# Reading a Binder Interface, One Substitution at a Time

An aspartate on a helix of the target gave this interface its most distinctive feature: the starting binder met it with both an arginine and a tyrosine. The target was a phycobilisome protein from Cyanophyceae, part of the family that builds the light-harvesting antennae of cyanobacteria; the sequence may be a single domain. Every structure and every binding outcome described here was computed, and none was measured.

Target sequence: MYRGITMLTQFSKLSLDTDGRYATDTELQFIEDYLESVDVRISTYEKIKANEEAILQEVDAKMHELNKDNCLYKMDEHGQDICRRDRKQAIKYTSAAMVINDLDRLRDGLLIWLQTIVRAVGYERFVRTHYPIIQEVIKQYLTPEEAKFILPAFQLDCTILGA

Starting binder: SNEEEIEEVEELIDELEEEVEGDDSVLAERIKRLVSKARNILKRYGPYISEPVLIVLIIILQVAYKLKKNS

Co-folded model of the target and the binder:
Amino acid sequence: MYRGITMLTQFSKLSLDTDGRYATDTELQFIEDYLESVDVRISTYEKIKANEEAILQEVDAKMHELNKDNCLYKMDEHGQDICRRDRKQAIKYTSAAMVINDLDRLRDGLLIWLQTIVRAVGYERFVRTHYPIIQEVIKQYLTPEEAKFILPAFQLDCTILGA
Amino acid sequence: SNEEEIEEVEELIDELEEEVEGDDSVLAERIKRLVSKARNILKRYGPYISEPVLIVLIIILQVAYKLKKNS
């Protein structure tokens, strides 16, 4: 079942509310507005995908420098490998959520689960540094307009995982 | 699987264009513009269009079709 107030839920409600012609007009405008944004959403998604390896490497380098000599958190090679995998998955899920304009799906499909893992392994200090740095690095590959589309999604990552 | 989704979008576009042909109502005019935008997105991105976008287009066109049928 889809959750949230995004495109999927709104379109189902639009279908059910045919008697409310004015409300129907507003929801049709929502569809039209999404279609106007598709070019920027696709450009943002494709730039992140095309630069994935460079983004991952730069994030890794920044985290290594910040945690020199384990000054912020302790993480062995196994933990670092797991976090690199999770970093890649988080970027993919967050980018897809931006494309479909469905942040509730991002929260419910990834972030709640990942938050549970972070707490179980005690990596709260890591994630509070890590996810803001991901946002900082990714912005370097985007125009200001593209950043406006991806920032709400990465802000949700930071908020849920840093909590 | 993108090929199948692209074909589904194209079929929905064609069907909607037939449903609104010659219809001058406000709803039909908005559906015509919506369909035109969807067709332009397919033409612009074609084989490069990502699956998430195709899924959203299918849903949007299905909703539009249902709205027209209920009018």

That aspartate was the target's D39. The binder's R44 formed a salt bridge with it, and Y45 a hydrogen bond. Two binder helices made the contacts. On the first, R30 and K37 paired with the target acids D25, E32 and E36. On the second, V53, V56, I59, I60 and V63 lay against greasy target residues such as F11, I31, Y34 and I42. Each variant below was built on the incumbent, the best design so far.

## V63F and L67M

Both substitutions sat on the binder's second contact helix. V63 touched the target's F11 and L14, and L67 touched its L28. The variant was predicted to bind worse, so the incumbent stayed. F63 kept its old contacts and added S15 and I31, while M67 added A23. The contacts do not explain the loss: more touching did not mean a better prediction.

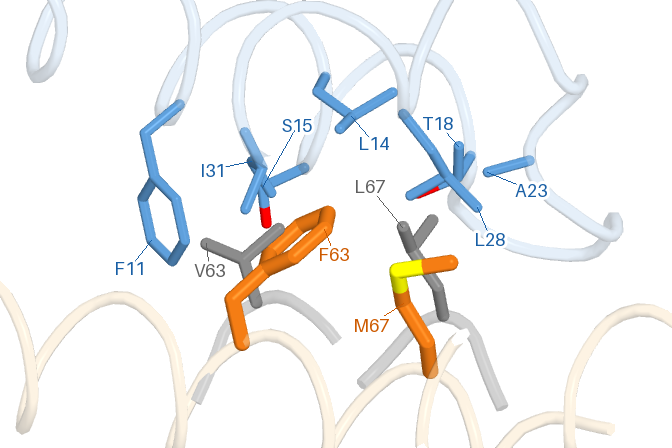
V63F and L67M in close-up, with the old side chains gray, the new ones orange and target residues including F11, L14, L28 and I31 blue. In every panel, a dashed line is a polar contact in that particular model; some don't hold up in repeat predictions, and the text doesn't count them.

## Y45V and L67M

Y45 hydrogen-bonded to the target's D39 and lay against D39 and I42; L67 again started on L28. This variant came out far behind in the prediction and was dropped. V45 had only slight contact with I42 and E46, M67 reached A23 and L28, and the whole pose shifted. Valine cannot hydrogen-bond through its side chain, which probably cost the link to D39.

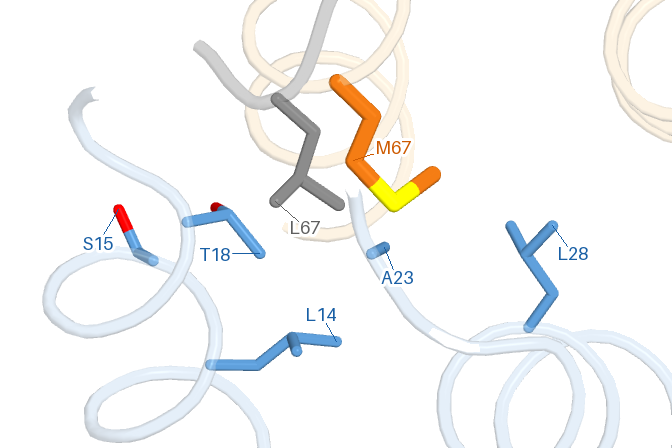
L67M in close-up, with the target's L14, S15, T18, A23 and L28.

## L34M and I59K

L34 nestled against the target's I31 and L35, and I59 against F11. The pair was computed to be neutral, about level with the incumbent, which was kept. M34 held its old contacts and added L28 and E32, while K59 still touched F11. Methionine is also greasy and close to leucine in size, so a small effect at 34 seems reasonable.

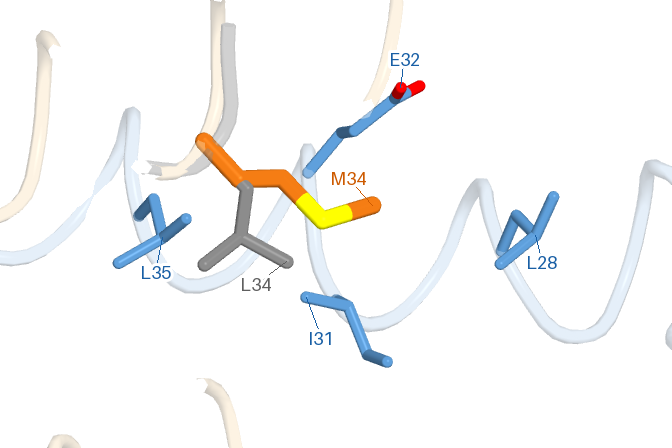
L34M in close-up, with the target's L28, I31, E32 and L35.

## K37W and Y45M

K37 formed a salt bridge with the target's E36 and leaned on L35, while Y45 held D39. The variant was predicted to be strongly harmful, and the incumbent stood. The model did not settle on a trustworthy placement, so no new contacts can be read. One likely factor is that tryptophan carries no positive charge to offer E36.

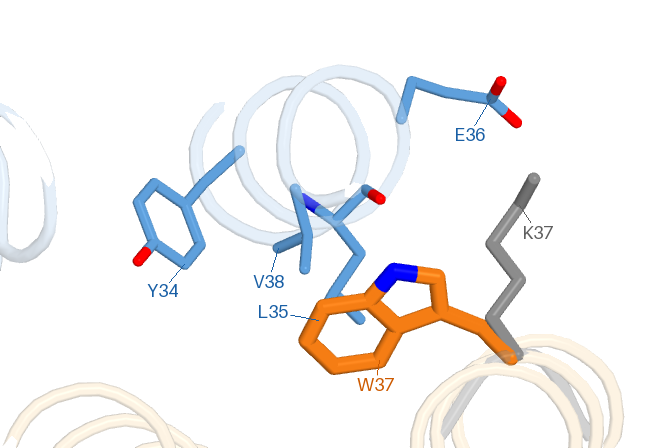
K37W in close-up, the variant laid onto the earlier design's pose, with the target's Y34, L35, E36 and V38.

## Y45F and I60L

Y45F removed only the tyrosine's hydroxyl. I60 sat in a greasy pocket formed by the target's M7, F11, I31, Y34 and L35. Binding was predicted to be greatly diminished, and the variant was set aside. Its placement was again too uncertain to interpret. Phenylalanine keeps the ring but cannot hydrogen-bond to D39 through its side chain, which may have mattered; the effect of I60L cannot be separated.

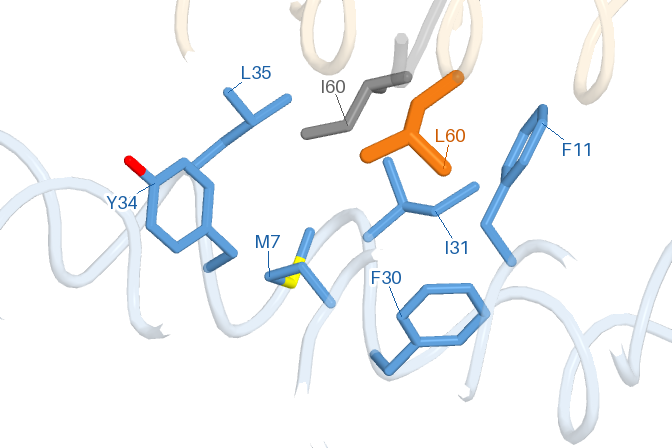
I60L in close-up, with target residues including M7, F11, I31, Y34 and L35.

## L34I and L67I

L34 still touched the target's I31 and L35, and L67 its L28. This variant came out ahead in the prediction and became the new incumbent. I34 added E32 to its contacts, and I67 added T24 and E27. Contact alone gives no firm reason, since M34 had also reached E32 without a gain, and the two substitutions were not tested apart.

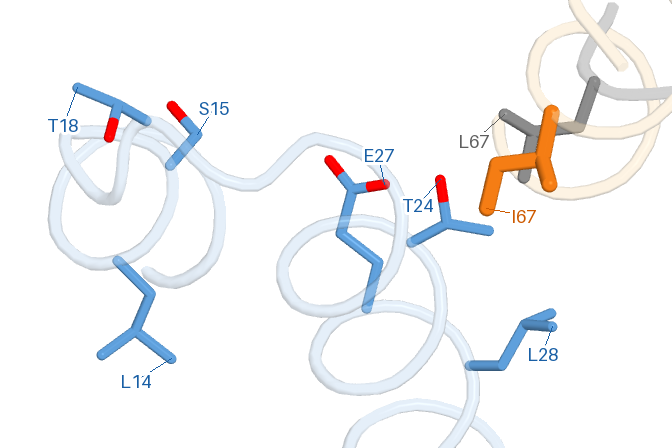
L67I in close-up, with target residues including T18, T24, E27 and L28.

## K37H and Y45N

In the incumbent, K37 still paired with the target's E36, and Y45 still hydrogen-bonded to D39 beside I42. The variant was computed to be unfavorable, and the incumbent held. H37 touched L35 and E36 without a salt bridge, while N45 kept both the hydrogen bond and the contact with I42. Histidine is often uncharged near neutral pH, so a weaker attraction to E36 is a plausible cause.

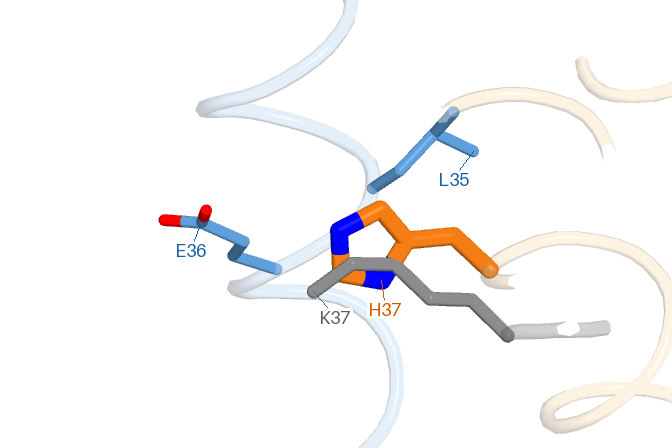
K37H in close-up, with the target's L35 and E36.

## G22D and V53L

G22 lay in a binder loop with no steady contact to the target, while V53 touched the target's I42. The pair was predicted to boost binding, and both substitutions were carried forward. D22 still made no steady contact. L53 lightly touched Y34, I42 and I100. The longer greasy side chain may have suited this greasy patch, though D22 was never tested separately.

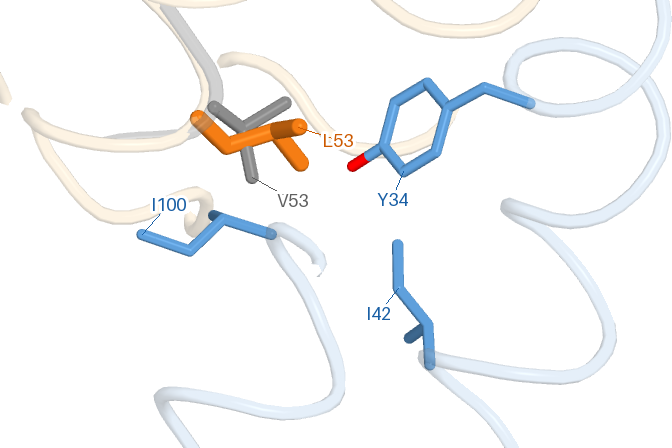
V53L in close-up, the old binder laid onto the new pose, with the target's Y34, I42 and I100.

## I34A and Q62D

I34 contacted the target's I31, E32 and L35; Q62 had no steady contact. The variant was predicted to bind far worse and was not kept. A34 retained only a slight touch on L35, D62 still made no steady contact, and the pose moved, losing R44's salt bridge with D39. Alanine is probably too small to fill the space isoleucine had occupied.

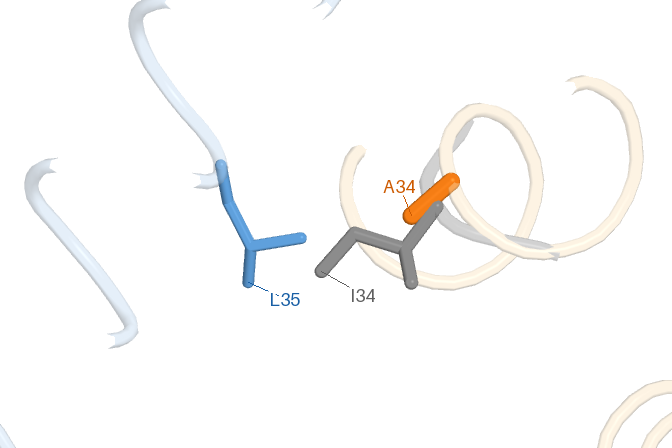
I34A in close-up, the old binder laid onto the new pose, with the target's L35.

## R30K and S71D

R30 formed salt bridges with the target's D25 and E32 and rested on L28, while S71 brushed Y22. The exchange was predicted to be harmful, leaving the incumbent in place. K30 kept D25 and L28 but lost E32, which the binder's R33 picked up instead. D71 lightly touched R21. Lysine kept the charge but not the whole contact set, which may account for part of the loss.

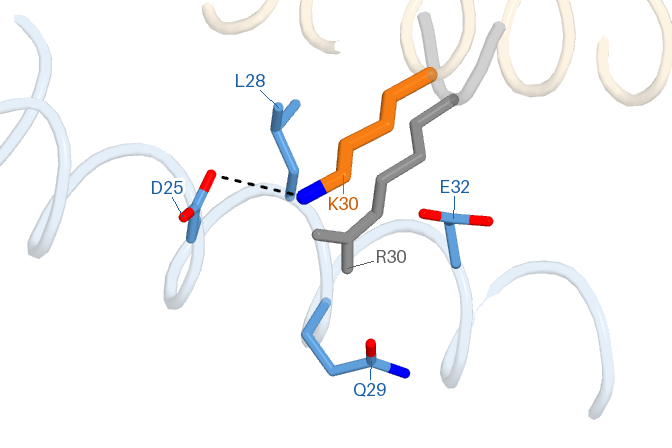
R30K in close-up, with the target's D25, L28, Q29 and E32.

## R30Y and N70S

R30 again bridged D25 and E32. N70's side chain hydrogen-bonded to the target's backbone at T18 and R21, and its own backbone bonded to Y22. The prediction put this variant far behind, and it went no further. No dependable pose emerged. Tyrosine is normally neutral, so it could not replace arginine's charge beside two acids; N70S may also have contributed.

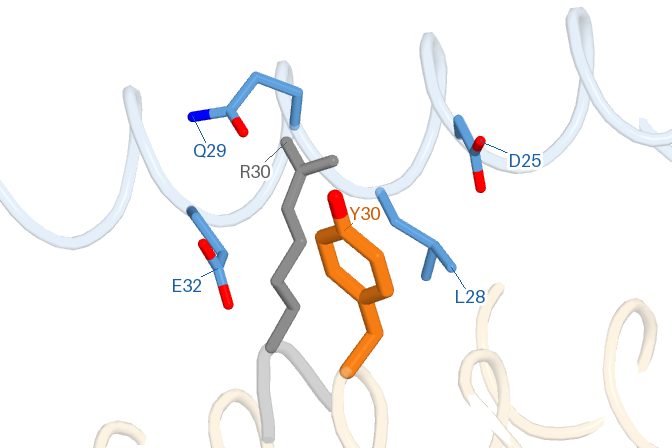
R30Y in close-up, with the target's D25, L28, Q29 and E32.

## I34V and K66Y

I34 lay against I31, E32 and L35, and K66 hydrogen-bonded to the target's backbone at S15. Binding was predicted to diminish, so the incumbent was retained. V34 kept I31 and L35 but lost E32, and Y66 had no steady contact with the target. Valine is slightly smaller than isoleucine, which may have left the fit at 34 looser.

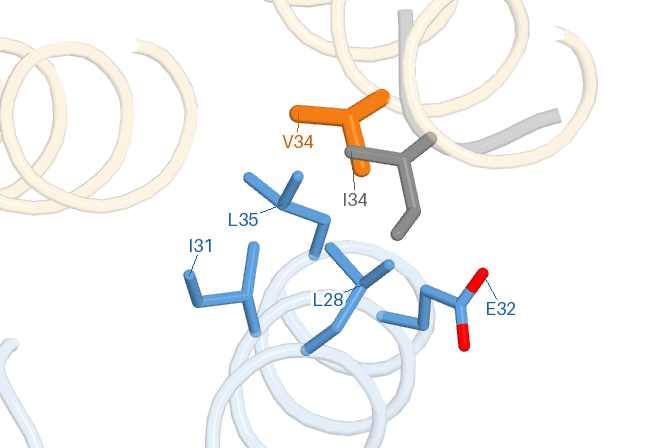
I34V in close-up, with the target's L28, I31, E32 and L35.

## K37E and L53Q

K37 carried the salt bridge to the target's E36, and L53 made light contact with Y34, I42 and I100. The variant was computed to be highly unfavorable and was discarded. The predicted placement was unreliable, so its contacts cannot be described. Glutamate would put a negative charge near the negative E36, a likely source of repulsion, although polar Q53 may have hurt too.

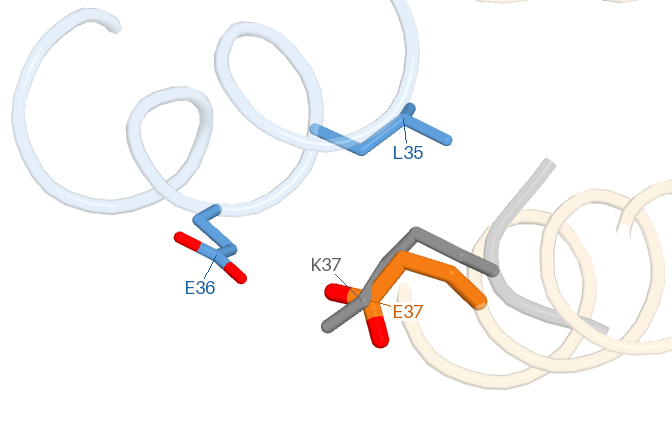
K37E in close-up, with the target's L35 and E36.

## R30I and K37Y

Two positive residues were replaced together: R30, paired with the target's D25 and E32, and K37, paired with E36. The result was predicted to be severely harmful, and the incumbent remained. No reliable pose was available to show new contacts. The loss of two positive charges facing an acidic surface is the simplest inference, with no way to divide the blame.

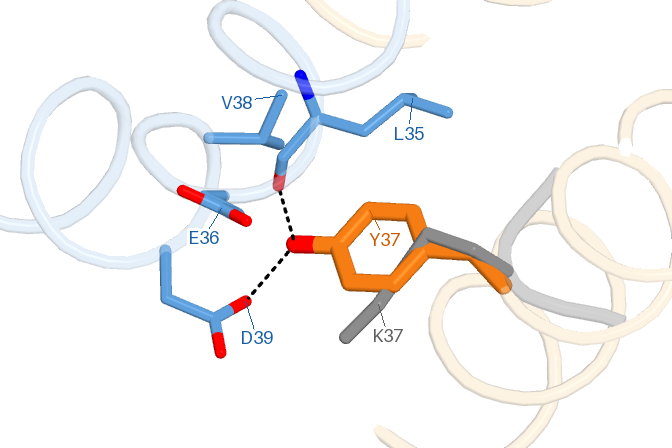
K37Y in close-up, with the target's L35, E36, V38 and D39.

## R30S and I59Y

R30 held D25, E32 and L28, while I59 touched the target's F11. This variant was predicted to bind far worse, and neither substitution was kept. S30 touched only L28, and Y59 moved from F11 to L8. R33 did form a salt bridge with E32, but D25 was left without its partner. Serine's lack of charge probably contributed.

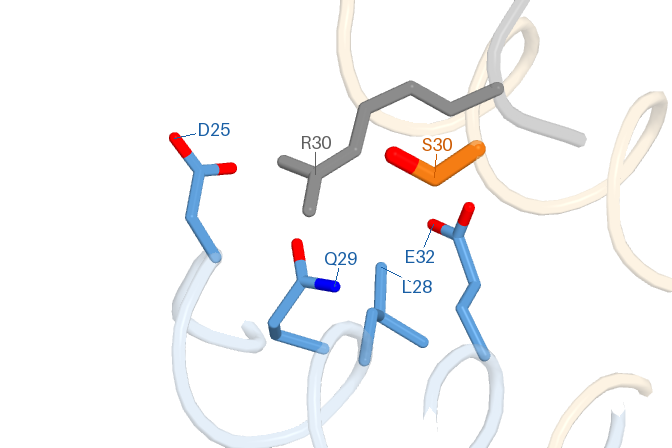
R30S in close-up, with the target's D25, L28, Q29 and E32.

## Y45W and I67A

Y45 hydrogen-bonded to the target's D39 and lay against I42, while I67 touched A23 and L28. The pair was predicted to be helpful, and it became the new incumbent. W45 kept the hydrogen bond and made contact with D39, I42 and S43; A67 had no steady contact. Tryptophan's larger aromatic surface, with hydrogen bonding preserved, is a plausible reason, but the two effects were not separated.

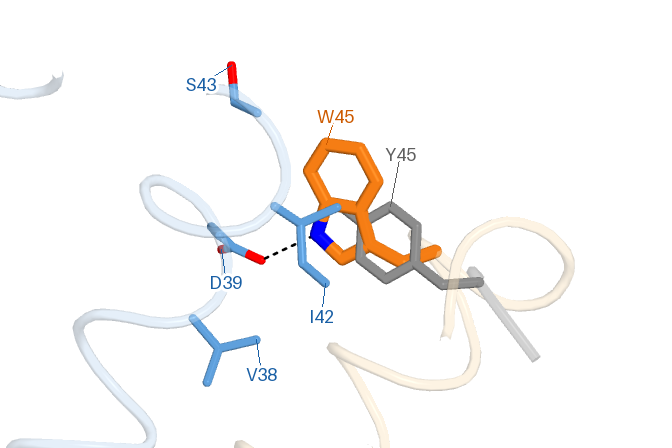
Y45W in close-up, with the target's V38, D39, I42 and S43.

## P52M and A67V

P52 touched the target's I100, and A67 touched nothing steadily. The variant came out behind in the prediction, so P52 and A67 stayed. M52 reached both I100 and R105, and V67 touched T18 and A23. Here too contacts were gained at both positions while the prediction worsened, and the contacts do not say why.

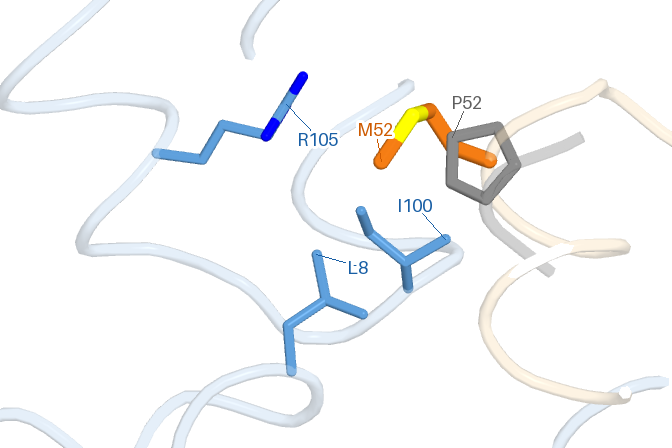
P52M in close-up, with the target's L8, I100 and R105.

## R30L and I41R

R30 now hydrogen-bonded to the target's Q29 as well as bridging D25 and E32, and I41 sat against V38. The variant was predicted to be strongly harmful and was rejected. No confident placement was found. L30 lacked the charge for D25 and E32, while R41 put a charge where a greasy side chain had met V38; either could have contributed.

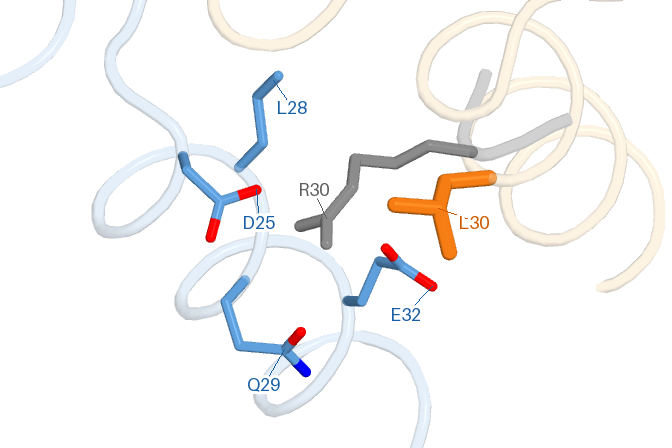
R30L in close-up, the variant laid onto the earlier design's pose, with the target's D25, L28, Q29 and E32.

## I49N and K66D

I49, in a binder loop, had no steady target contact, and K66 only grazed S15, T18 and D19. The pair was predicted to be harmless, with no clear change, and the incumbent was kept. N49 still made no steady contact, while D66 lay against the target's Y22. K66's contact had been slight, so little may have been at stake there.

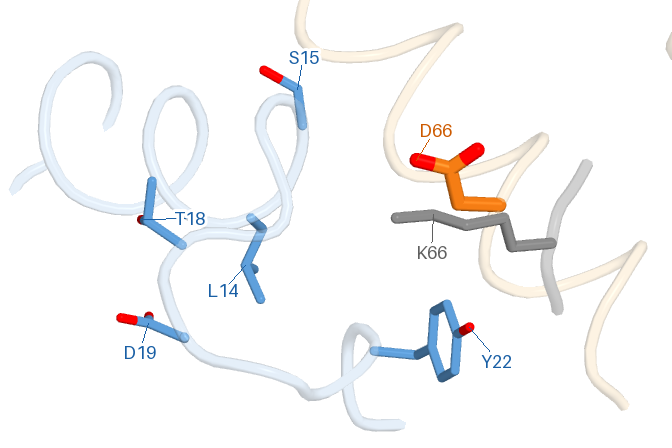
K66D in close-up, with the target's L14, S15, T18, D19 and Y22.

## The Design That Remained

The best design overall was the variant that introduced Y45W and I67A, which also carried G22D, L34I and V53L. It was predicted to bind far better than the starting binder.

Final binder: SNEEEIEEVEELIDELEEEVEDDDSVLAERIKRIVSKARNILKRWGPYISEPLLIVLIIILQVAYKAKKNS

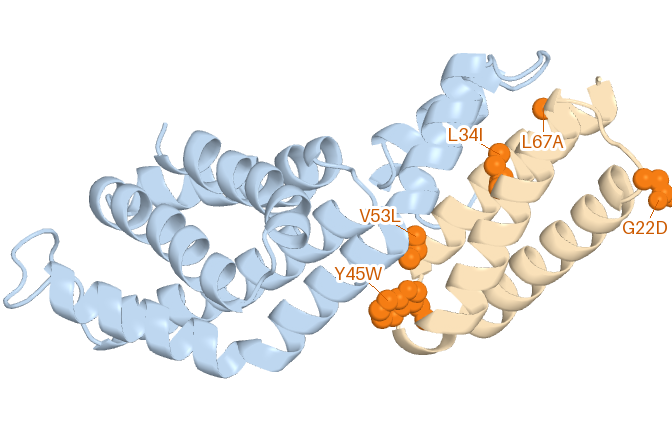
The whole final complex, with the target pale blue, the binder pale orange and the side chains that differ from the start shown as orange spheres.

## What This Target Wants from a Binder

The predictions favored positive charge opposite the target's acids. Arginine at 30 met D25 and E32, and lysine at 37 met E36. Every replacement tried at either position fell behind, even the like-charged R30K, though each came with a second substitution. R44, facing D39, was never changed.

Position 45 appeared to want a large aromatic side chain that could also hydrogen-bond to D39. Tryptophan came out ahead; valine, methionine, phenylalanine and asparagine all fell behind, again in paired variants.

Position 34 favored a mid-sized greasy side chain against I31 and L35. Isoleucine was in a winning pair, methionine in a neutral one, and valine and alanine in losing ones. Leucine at 53 suited the patch around Y34, I42 and I100, while glutamine there was in a losing pair. Position 67 looked tolerant, since both isoleucine and alanine appeared in winning pairs.

The predictions advise against removing positive charge near the acids, shrinking position 34, or placing polar or charged groups at 41 and 53. They also warn against counting contacts as success: V63F and P52M both touched more of the target, in variants predicted to bind worse.